The target is a DUF503 domain-containing protein from Filifactor.

Target sequence: MKIGILEITLLLYEVNSLKEKRIILKSLIQKLKNRYNISISEISYNDVWKNAKIGIAAVSNSKSHLDSTLDHILDFIDTDGRMEMIDVKREVIL
Starting antibody Fv, VH then VL: VH: EVQLQQSGAELVKPGASVKLSCTASGFTITGGSVHWVKQRPEQGLEWIGRINTKIDWTKYDPKFQGKATITADTSSNSAYLQLSSLTSEDTAVYYCSRHARGSPFAYWGQGTLVTVSA VL: DIQMTQSPSSLSASLGGKVTITCKASQDIDGYYAWYQHKPGKGPRLLIHYDNKLYPGIPSRFSGSGSGRDYSFSISNLEPEDIATYYCLQYYDGITFGGGTKLEIK

Modelled complex:
């Protein structure tokens, strides 16, 4: 069993409240959960409504499949465009 | 105003390498990914890859692994596409591009024609 | 990878007329698609993006429709400047362009 892990720090453009932040993050999280077989949540959060950190875990019997899944998740966030990825920590545990 | 200015046309021999540049103005390249796209007249548009310098993330379409190398220089606010071991199939126009907020590939450079001729 | 099957590959229409171009995705892409106009010597121009929204500054005679796997793009009241190649793009998972449609006006 191999485990893929992402920790992604996001800057959310043009949000003006925690409510707006939560709407955008909830939308992102749900779309990723519908698309990929992953565990995902907001894992570190501060009262600055323009920042968020999300954690993602995936399992597979294939390292190449995990690497592809993690890349596709990053591509989805990158093209969504409501937020900027400002830090990514990525690991595959074999 | 957001602009992507690309380097001029290249006429090169088979087997050589070429390095194309894309300079941003109106934004910094650290603010998002810079993408490269190939266009041959009869082949349509093909995504080559992208670089995001803030998160140290560069990815290529498998068809361009080993052919293309994407780099960036934050001090000159520029991204680069290097193409190696050139063949006639590399004759194309190469574009750099960037997403706008909520809109994919909204900003494009003017394109750089690369002609590979013996 | 998600395939985008764009049709037709070329078409001819009269000034003032209407054309429709289709793209079919190999799986549901939830409206994460776009349409581009491309003319020689210029970069592509974004026309339609996520959920069939018109990009700012694009005339309303351009429109998109569809959902799931089946998407279409229309130009009404065709003008000479609409002579171009048109591409669809999916960005739901990875990045895939359609094969393109060359539009001629006769």
């Amino acid at each position: 069993m191999k485990i893929g892990i992402l920790e992604i720090t996001l800057l959310l453009y043009e949000v003006n409240s925690l409510k707006e932040k939560r709407i955008i993050l909830k939308s992102l999280i749900q779309k990723l959960k519908n698309r990929y077989n992953i565990s995902i949540s907001e894992i570190s959060y501060n009262d600055v409504w323009k920042n968020a950190k999300i954690g993602i875990a995936a399992v597979s019997n294939s390292k190449s499949h995990l690497d592809s899944t993690l890349d596709h998740i990053l591509d989805f966030i990158d093209t969504d465009g409501r937020m900027e990825m400002i830090d990514v920590k990525r690991e595959v545990i074999l | 105003e957001v602009q992507l200015q690309q380097s001029g046309a290249e006429l090169v021999k088979p087997g050589a390498s070429v390095k194309l540049s894309c300079t941003a103005s109106g934004f910094t390249i650290t603010g998002g990914s810079v993408h490269w796209v190939k266009q041959r007249p009869e082949q349509g548009l093909e995504w080559i890859g992208r670089i995001n310098t803030k998160i140290d993330w560069t990815k290529y379409d498998p068809k361009f692994q080993g052919k293309a190398t994407i780099t960036a220089d934050t001090s000159s606010n520029s991204a680069y596409l290097q193409l190696s071991s050139l063949t006639s199939e590399d004759t194309a126009v190469y574009y750099c591009s960037r997403h706008a907020r909520g809109s994919p590939f909204a900003y494009w450079g003017q394109g750089t024609l690369v002609t590979v001729s013996a | 990878d998600i395939q985008m099957t764009q049709s037709p590959s070329s078409l001819s229409a009269s000034l003032g007329g209407k054309v429709t171009i289709t793209c079919k995705a190999s799986q549901d892409i939830d409206g994460y698609y776009a349409w581009y106009q491309h003319k020689p010597g210029k970069g592509p121009r974004l026309l339609i993006h996520y959920d069939n929204k018109l990009y700012p500054g694009i005339p309303s005679r351009f429109s998109g429709s569809g959902s799931g796997r089946d998407y279409s793009f229309s130009i009404s009241n065709l003008e000479p400047e609409d002579i171009a190649t048109y591409y669809c793009l999916q960005y739901y998972d990875g990045i895939t362009f359609g094969g393109g449609t060359k539009l001629e006006i006769k």

Every structure and every binding effect described here is computed, not measured.

Is the VH S33N + VH K54M variant worth pursuing for binding? No, it is predicted to bind much worse, so the starting design remains the template. Counting sequentially along each chain, S33 sits in CDR-H1 and hydrogen-bonds to the target's D78. K54, in CDR-H2, forms a salt bridge with the target's E84 and packs against I86. The variant yields no dependable pose, so its contacts can't explain the drop, and the two replacements can't be told apart.

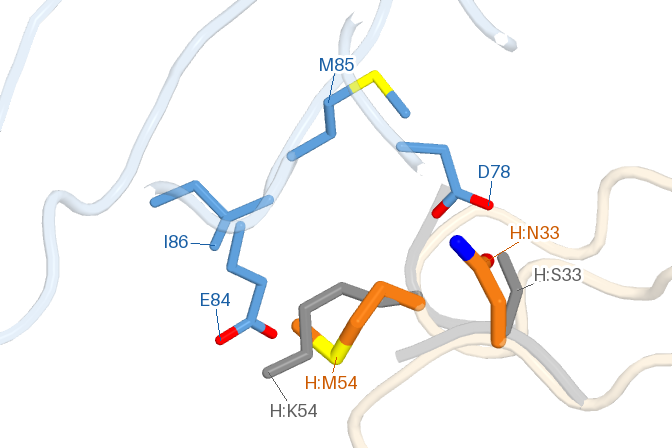
VH S33N + VH K54M laid onto the earlier design's pose, with old side chains gray, new ones orange and the target's D78, E84, M85 and I86 blue. In every panel, a dashed line is a polar contact in that particular model; a bond that most other predictions lack is treated as absent in the text.

Would the VH K54A variant bind the target better or worse than the template? Neither; the prediction is about the same, and the template stays. Alanine gives up the salt bridge with the target's E84 and keeps only slight contact with M85 and I86. Elsewhere, VH R50 gains a salt bridge with the target's D78, while VH W57 loses its hydrogen bond to D71. Such gains may offset the lost lysine contacts, which look dispensable here.

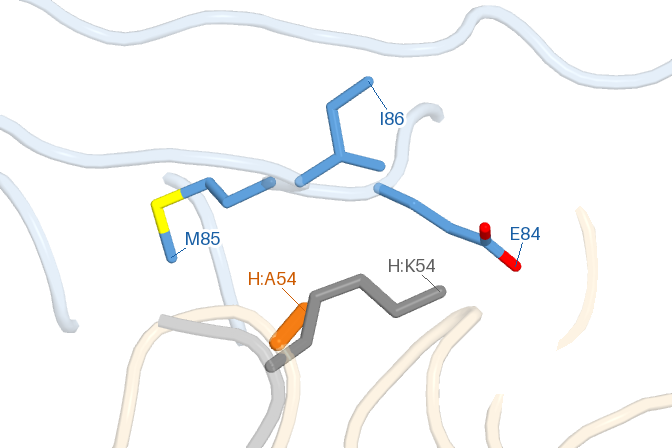
VH K54A beside the target's E84, M85 and I86.

How would binding to the target shift if the binder took on VH I55L + VL D93S? It would probably weaken a great deal, and the template is kept. VH I55, in CDR-H2, packs on the target's M85, I86, D87 and V88. VL D93, in CDR-L3, forms a salt bridge with the target's R35 and hydrogen-bonds to Y36 and H72. Serine has no charge to offer R35, which may contribute, but the modelled pose is too uncertain to read and neither replacement is isolated.

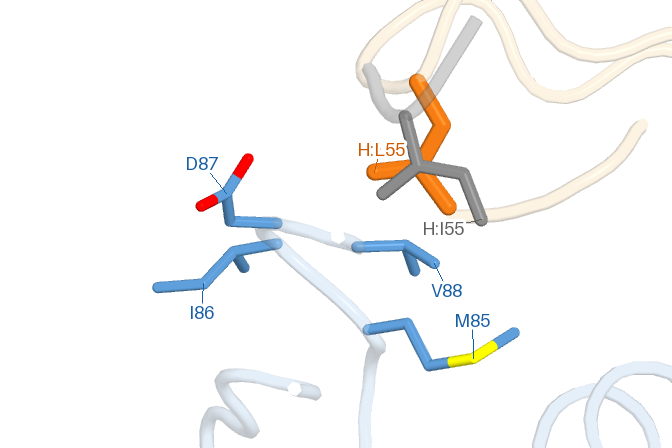
VH I55L beside the target's M85, I86, D87 and V88.

What happens to binding in the VH S33L + VH I55V variant? It likely goes down sharply, so the template does not change. Leucine cannot make a side-chain hydrogen bond, so S33's link to the target's D78 should be lost. Valine is a slightly smaller greasy side chain in place of I55, which packs along the target's M85 to V88 strand. Without a reliable pose, the share of each replacement stays unknown.

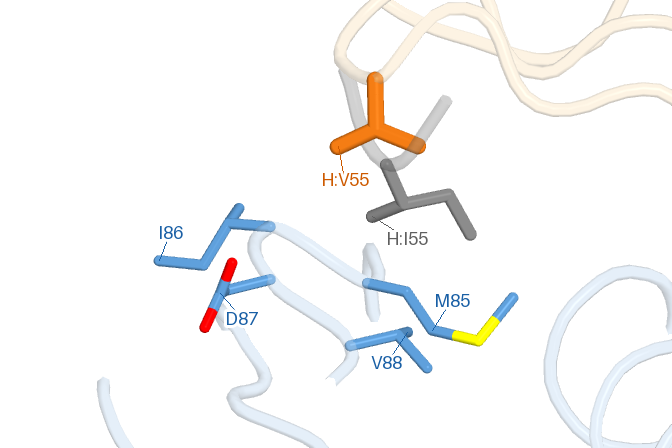
VH I55V, from the VH S33L + VH I55V variant, laid onto the earlier design's pose near the target's M85, I86, D87 and V88.

Would VH H99M disrupt binding to the target? Yes, binding is predicted to be disrupted, though less severely than in the worst cases, and the template holds. H99 lies in CDR-H3 and packs on the target's D78 and T79. Methionine is greasy where histidine is polar, so it may suit this polar, acidic patch less well. That is only an inference, since the new side chain has no trustworthy placement.

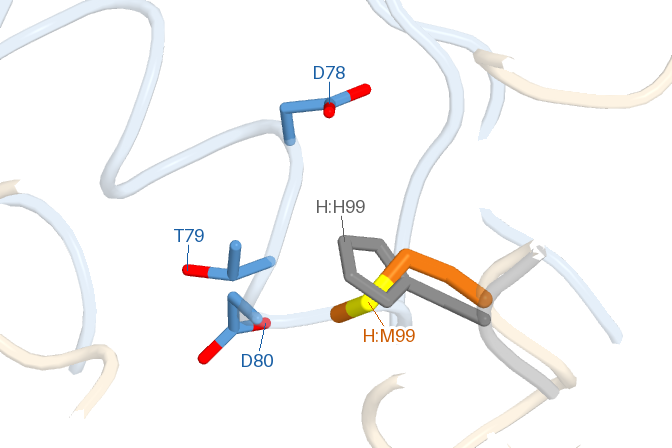
VH H99M laid onto the earlier design's pose, with the target's D78, T79 and D80.

Is VH R50K + VH R101F likely to be harmful to binding? No, it is likely beneficial, and this variant becomes the new template. In CDR-H2, R50 pairs with the target's D75; K50 pairs with both D75 and D78. In CDR-H3, R101 forms a salt bridge with the target's E14 and packs on Y13 and E14, whereas F101 packs on E14, I24 and R82. VL Y50 also gains a hydrogen bond to the target's K31, while VH K54 loses its salt bridge with E84. The extra acidic partner and the greasy packing may both help, but the pair is tested only together.

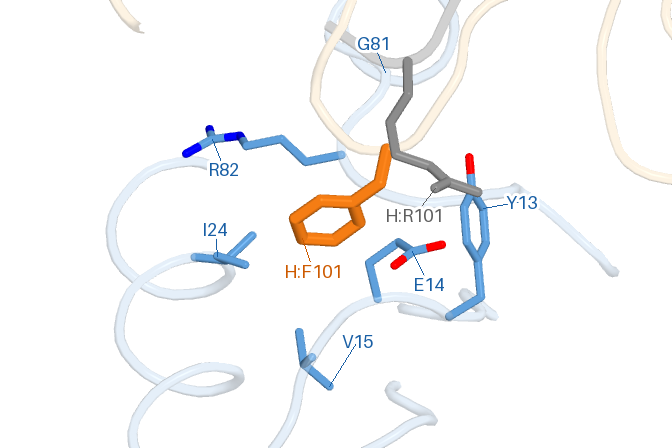
VH R101F near the target's Y13, E14, V15, I24, G81 and R82.

Is the VL Y92V variant worth pursuing for binding? Not for binding; the prediction is essentially unchanged, and the template stays. Y92, in CDR-L3, packs on the target's R35 and hydrogen-bonds to it through its own backbone. V92 still packs on R35 and adds F76, but that backbone hydrogen bond is no longer seen. The new greasy contact may make up for the loss.

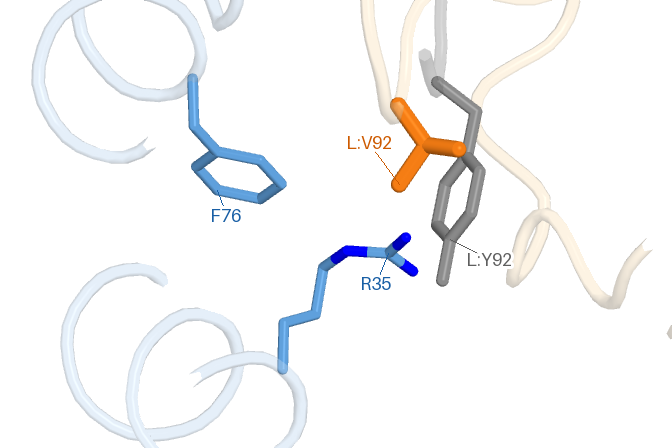
VL Y92V beside the target's R35 and F76.

Would the VH W57N variant bind the target better or worse than the template? Worse, by prediction, so the template is retained. W57 is a broad aromatic side chain in CDR-H2, packing on the target's L74, D75 and D78. N57 swaps that for a hydrogen bond to D78, and the whole binder settles into a different pose. Asparagine is probably too small and polar to replace the tryptophan's packing.

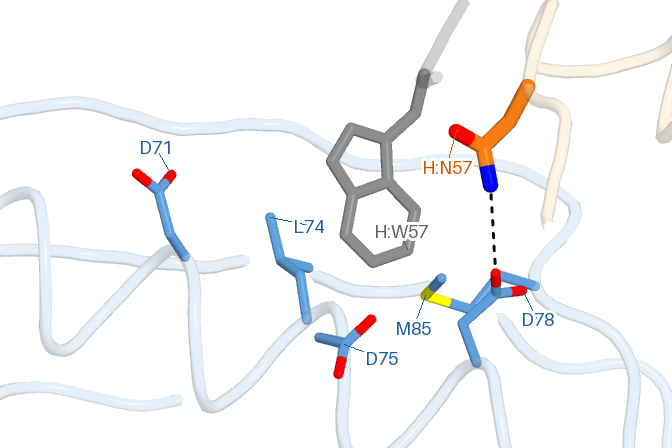
VH W57N around the target's D71, L74, D75, D78 and M85.

How would binding to the target shift if the binder took on VH I55M? It would likely weaken, and the template is not replaced. In this template I55 packs on the target's M85, D87 and V88; M55 keeps M85 and V88 but loses D87. Methionine is greasy too, so the unbranched shape of its side chain may simply fit this strand less well.

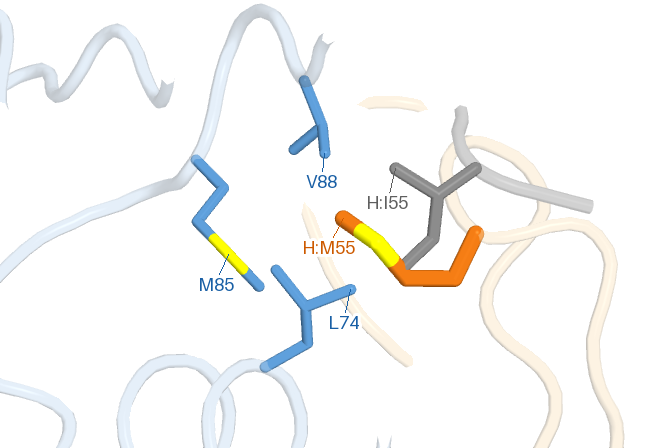
VH I55M in the new pose, with the old binder laid onto it, near the target's L74, M85 and V88.

What happens to binding in the VH N52D variant? It likely goes up, and the variant becomes the template. N52, in CDR-H2, hydrogen-bonds to the target's D78. D52 instead places a negative charge close to that acidic residue, which by itself should be unfavorable. Elsewhere, VH K54 regains its salt bridge with the target's E84, VH H99 packs on D78 and VL D93 hydrogen-bonds to H72. These gains may outweigh the local clash of charges, but D52's own contacts don't explain the improvement.

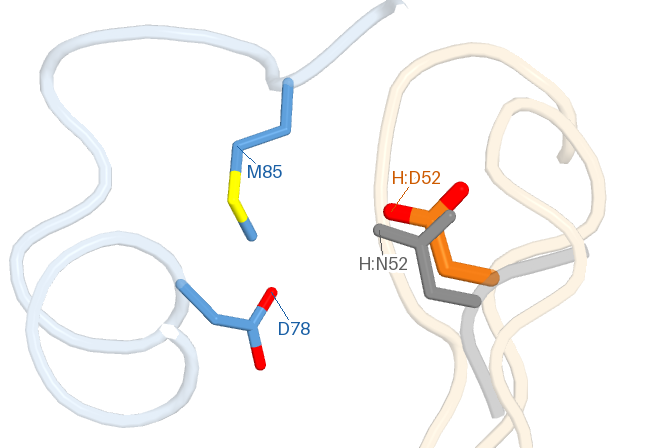
VH N52D beside the target's D78 and M85.

Would VL Y92F disrupt binding to the target? Yes, the prediction is worse binding, so the template stands. F92 keeps both the packing on the target's R35 and the backbone hydrogen bond to it, and VL Y32 even gains a hydrogen bond to D80. The contacts therefore don't explain the loss. Nor is the missing hydroxyl a full answer, because V92 lacks one too and is predicted to be neutral in an earlier template.

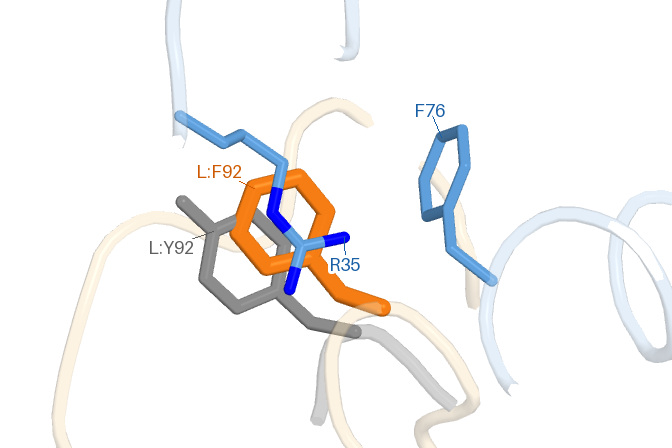
VL Y92F beside the target's R35 and F76.

Is VH I55V likely to be harmful to binding? Yes, likely very harmful, and the template is kept. Here the replacement stands alone, and V55 still packs on the target's M85, I86, D87 and V88. Two contacts are lost elsewhere: VH H99 with D78, and VL D93 with H72. Valine's smaller side chain may fill the site less completely, though the listed contacts hardly account for so large a drop.

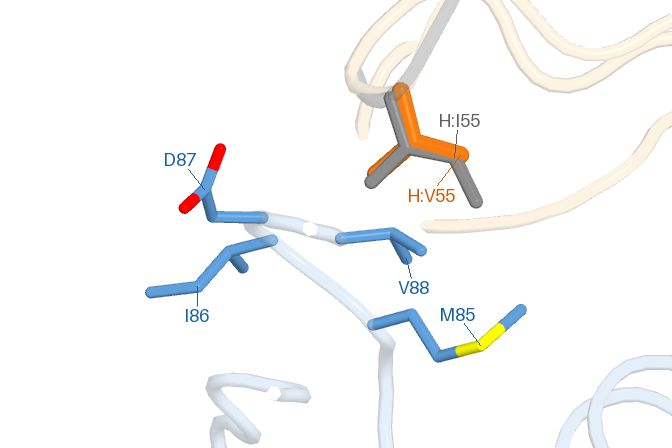
VH I55V along the target's M85, I86, D87 and V88.

Is the VH G31E + VH S33N variant worth pursuing for binding? No, it is predicted to bind much worse, and the template carries on. Both positions are in CDR-H1. G31 only grazes the target's E84, while S33 hydrogen-bonds to D78. A glutamate at position 31 would bring negative charge toward the acidic E84, a plausible source of repulsion. Still, the pose is not dependable, and the replacements are not separated.

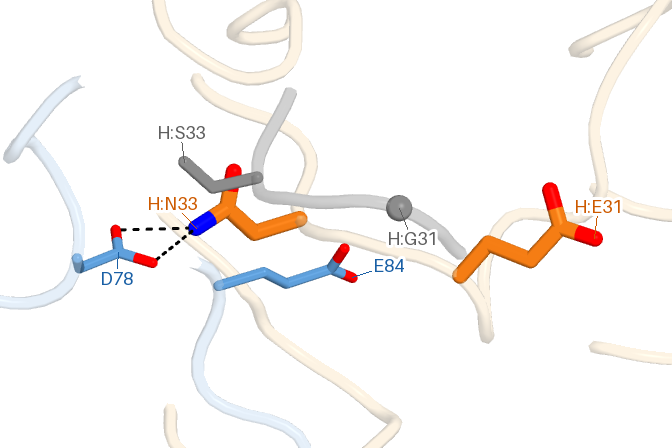
VH G31E + VH S33N near the target's D78 and E84.

Would the VL Y92R variant bind the target better or worse than the template? Much worse, according to the prediction, so the template is unchanged. R92 still packs on the target's R35 but sets one positive charge close to another, and the backbone hydrogen bond of Y92 disappears. Repulsion between the two arginines is the likely reason.

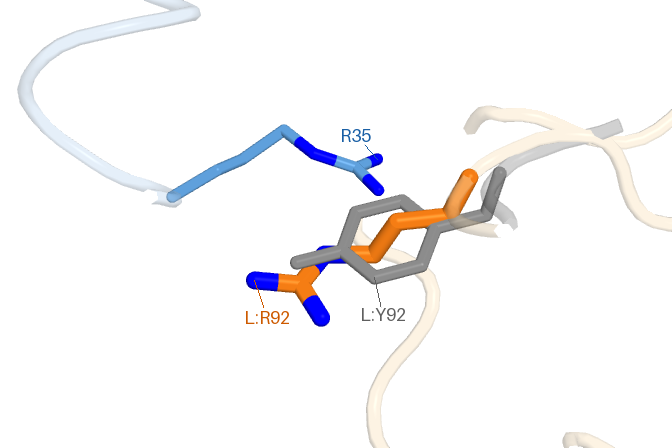
VL Y92R facing the target's R35.

How would binding to the target shift if the binder took on VH G102F? It would probably strengthen, and this variant is the new template. G102, in CDR-H3, makes a backbone-to-backbone hydrogen bond with the target's G81. F102 keeps it and adds packing on D80 and R82. VL Y32 also gains contact with D80, while VL D93 loses its hydrogen bond to H72. Glycine has no side chain to pack, so the added aromatic surface probably helps.

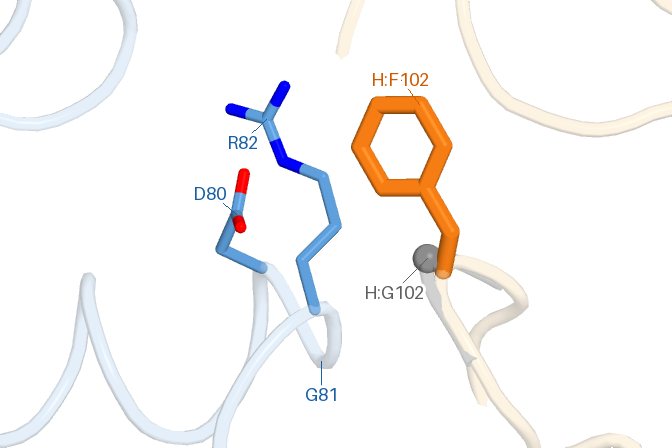
VH G102F beside the target's D80, G81 and R82.

What happens to binding in the VH I55V + VL Y92F variant? It likely goes down by a large margin, leaving the template in place. V55 packs on the same four target residues as I55, M85 through V88. F92 likewise keeps its packing on the target's R35 and its backbone hydrogen bond there. The contacts don't reveal the cause, but each replacement is also predicted to weaken binding when made alone in an earlier template.

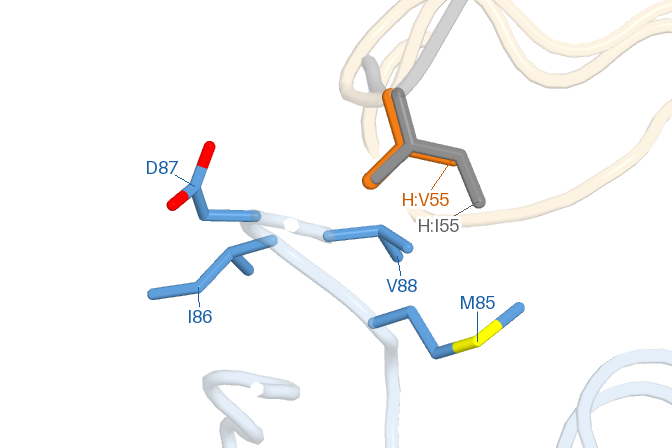
VH I55V, from the VH I55V + VL Y92F variant, along the target's M85, I86, D87 and V88.

Would VH K59R + VL D93E disrupt binding to the target? No, it is predicted to enhance binding, and the variant becomes the template. K59, in CDR-H2, packs on and forms a salt bridge with the target's D75. R59 forms salt bridges with both D71 and D75 and packs on D71. VL E93, like D93 before it, only skims R35, Y36 and H72. Pairing with a second acidic residue may explain the gain, though the replacements are not tested apart.

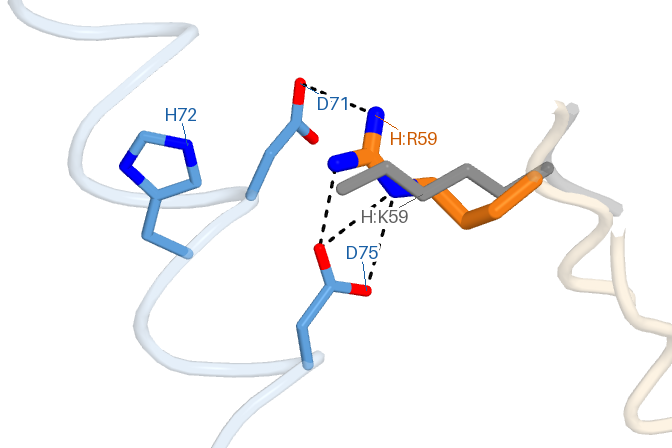
VH K59R near the target's D71, H72 and D75.

Is VH F101E + VH F102Y likely to be harmful to binding? Yes, likely very harmful, so the template survives. F101 packs on the target's E14 and R82; F102 packs on D80 and R82 and keeps the backbone link to G81. In the variant the pose changes: E101 barely meets L11 and Y13, and Y102 packs on L11 and K50. Trading a greasy side chain for a negative charge near E14 may be part of the problem, but the two replacements come together.

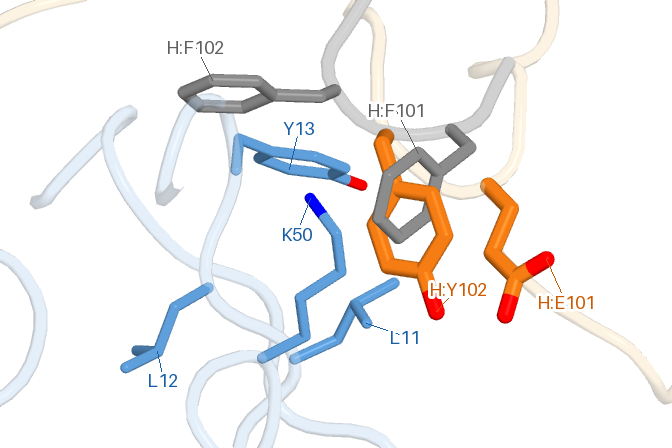
VH F101E + VH F102Y in the new pose, with the old binder laid onto it, near the target's L11, L12, Y13 and K50.

The best design overall is the template carrying VH R50K, N52D, K59R, R101F and G102F with VL D93E. It is predicted to bind far better than the starting design.

Final design, VH then VL: VH: EVQLQQSGAELVKPGASVKLSCTASGFTITGGSVHWVKQRPEQGLEWIGKIDTKIDWTRYDPKFQGKATITADTSSNSAYLQLSSLTSEDTAVYYCSRHAFFSPFAYWGQGTLVTVSA VL: DIQMTQSPSSLSASLGGKVTITCKASQDIDGYYAWYQHKPGKGPRLLIHYDNKLYPGIPSRFSGSGSGRDYSFSISNLEPEDIATYYCLQYYEGITFGGGTKLEIK

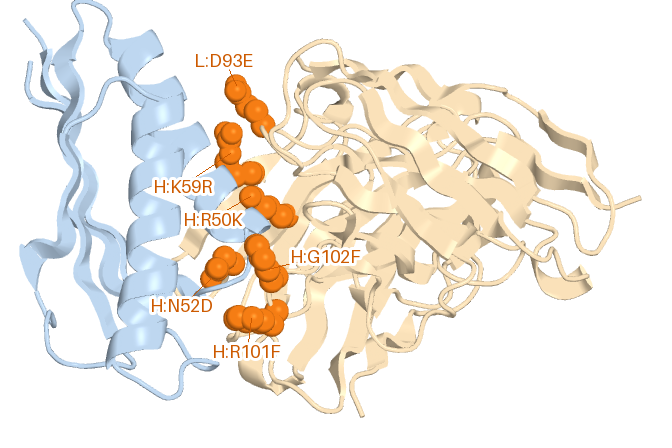
The whole final complex, with the target pale blue, the binder pale orange and the side chains that differ from the start shown as orange spheres.

What does this target want from a binder? The predictions favor a CDR-H2 that answers its acidic helix with positive charge: lysine at VH 50 for D75 and D78, and arginine at VH 59 for D71 and D75, although each arrives alongside another replacement. VH 57 favors a broad aromatic side chain, and VH 55 favors isoleucine against the M85 to V88 strand; valine and methionine each look worse there alone. VH 54 tolerates the loss of its lysine in the starting design. Aspartate at VH 52 is favored despite nearby D78, a reminder that one local contact need not decide the outcome.

In CDR-H3, phenylalanine at VH 102 is favored beside D80 and R82, and phenylalanine at VH 101 comes with a gain, though never tested alone. Histidine is preferred to methionine at VH 99. In the light chain, VL 92 lies against R35: tyrosine or valine is acceptable, phenylalanine is less favored, and arginine is best avoided. Changes at VH 33 appear only in losing combinations, so keeping serine is the cautious choice, not a proven need.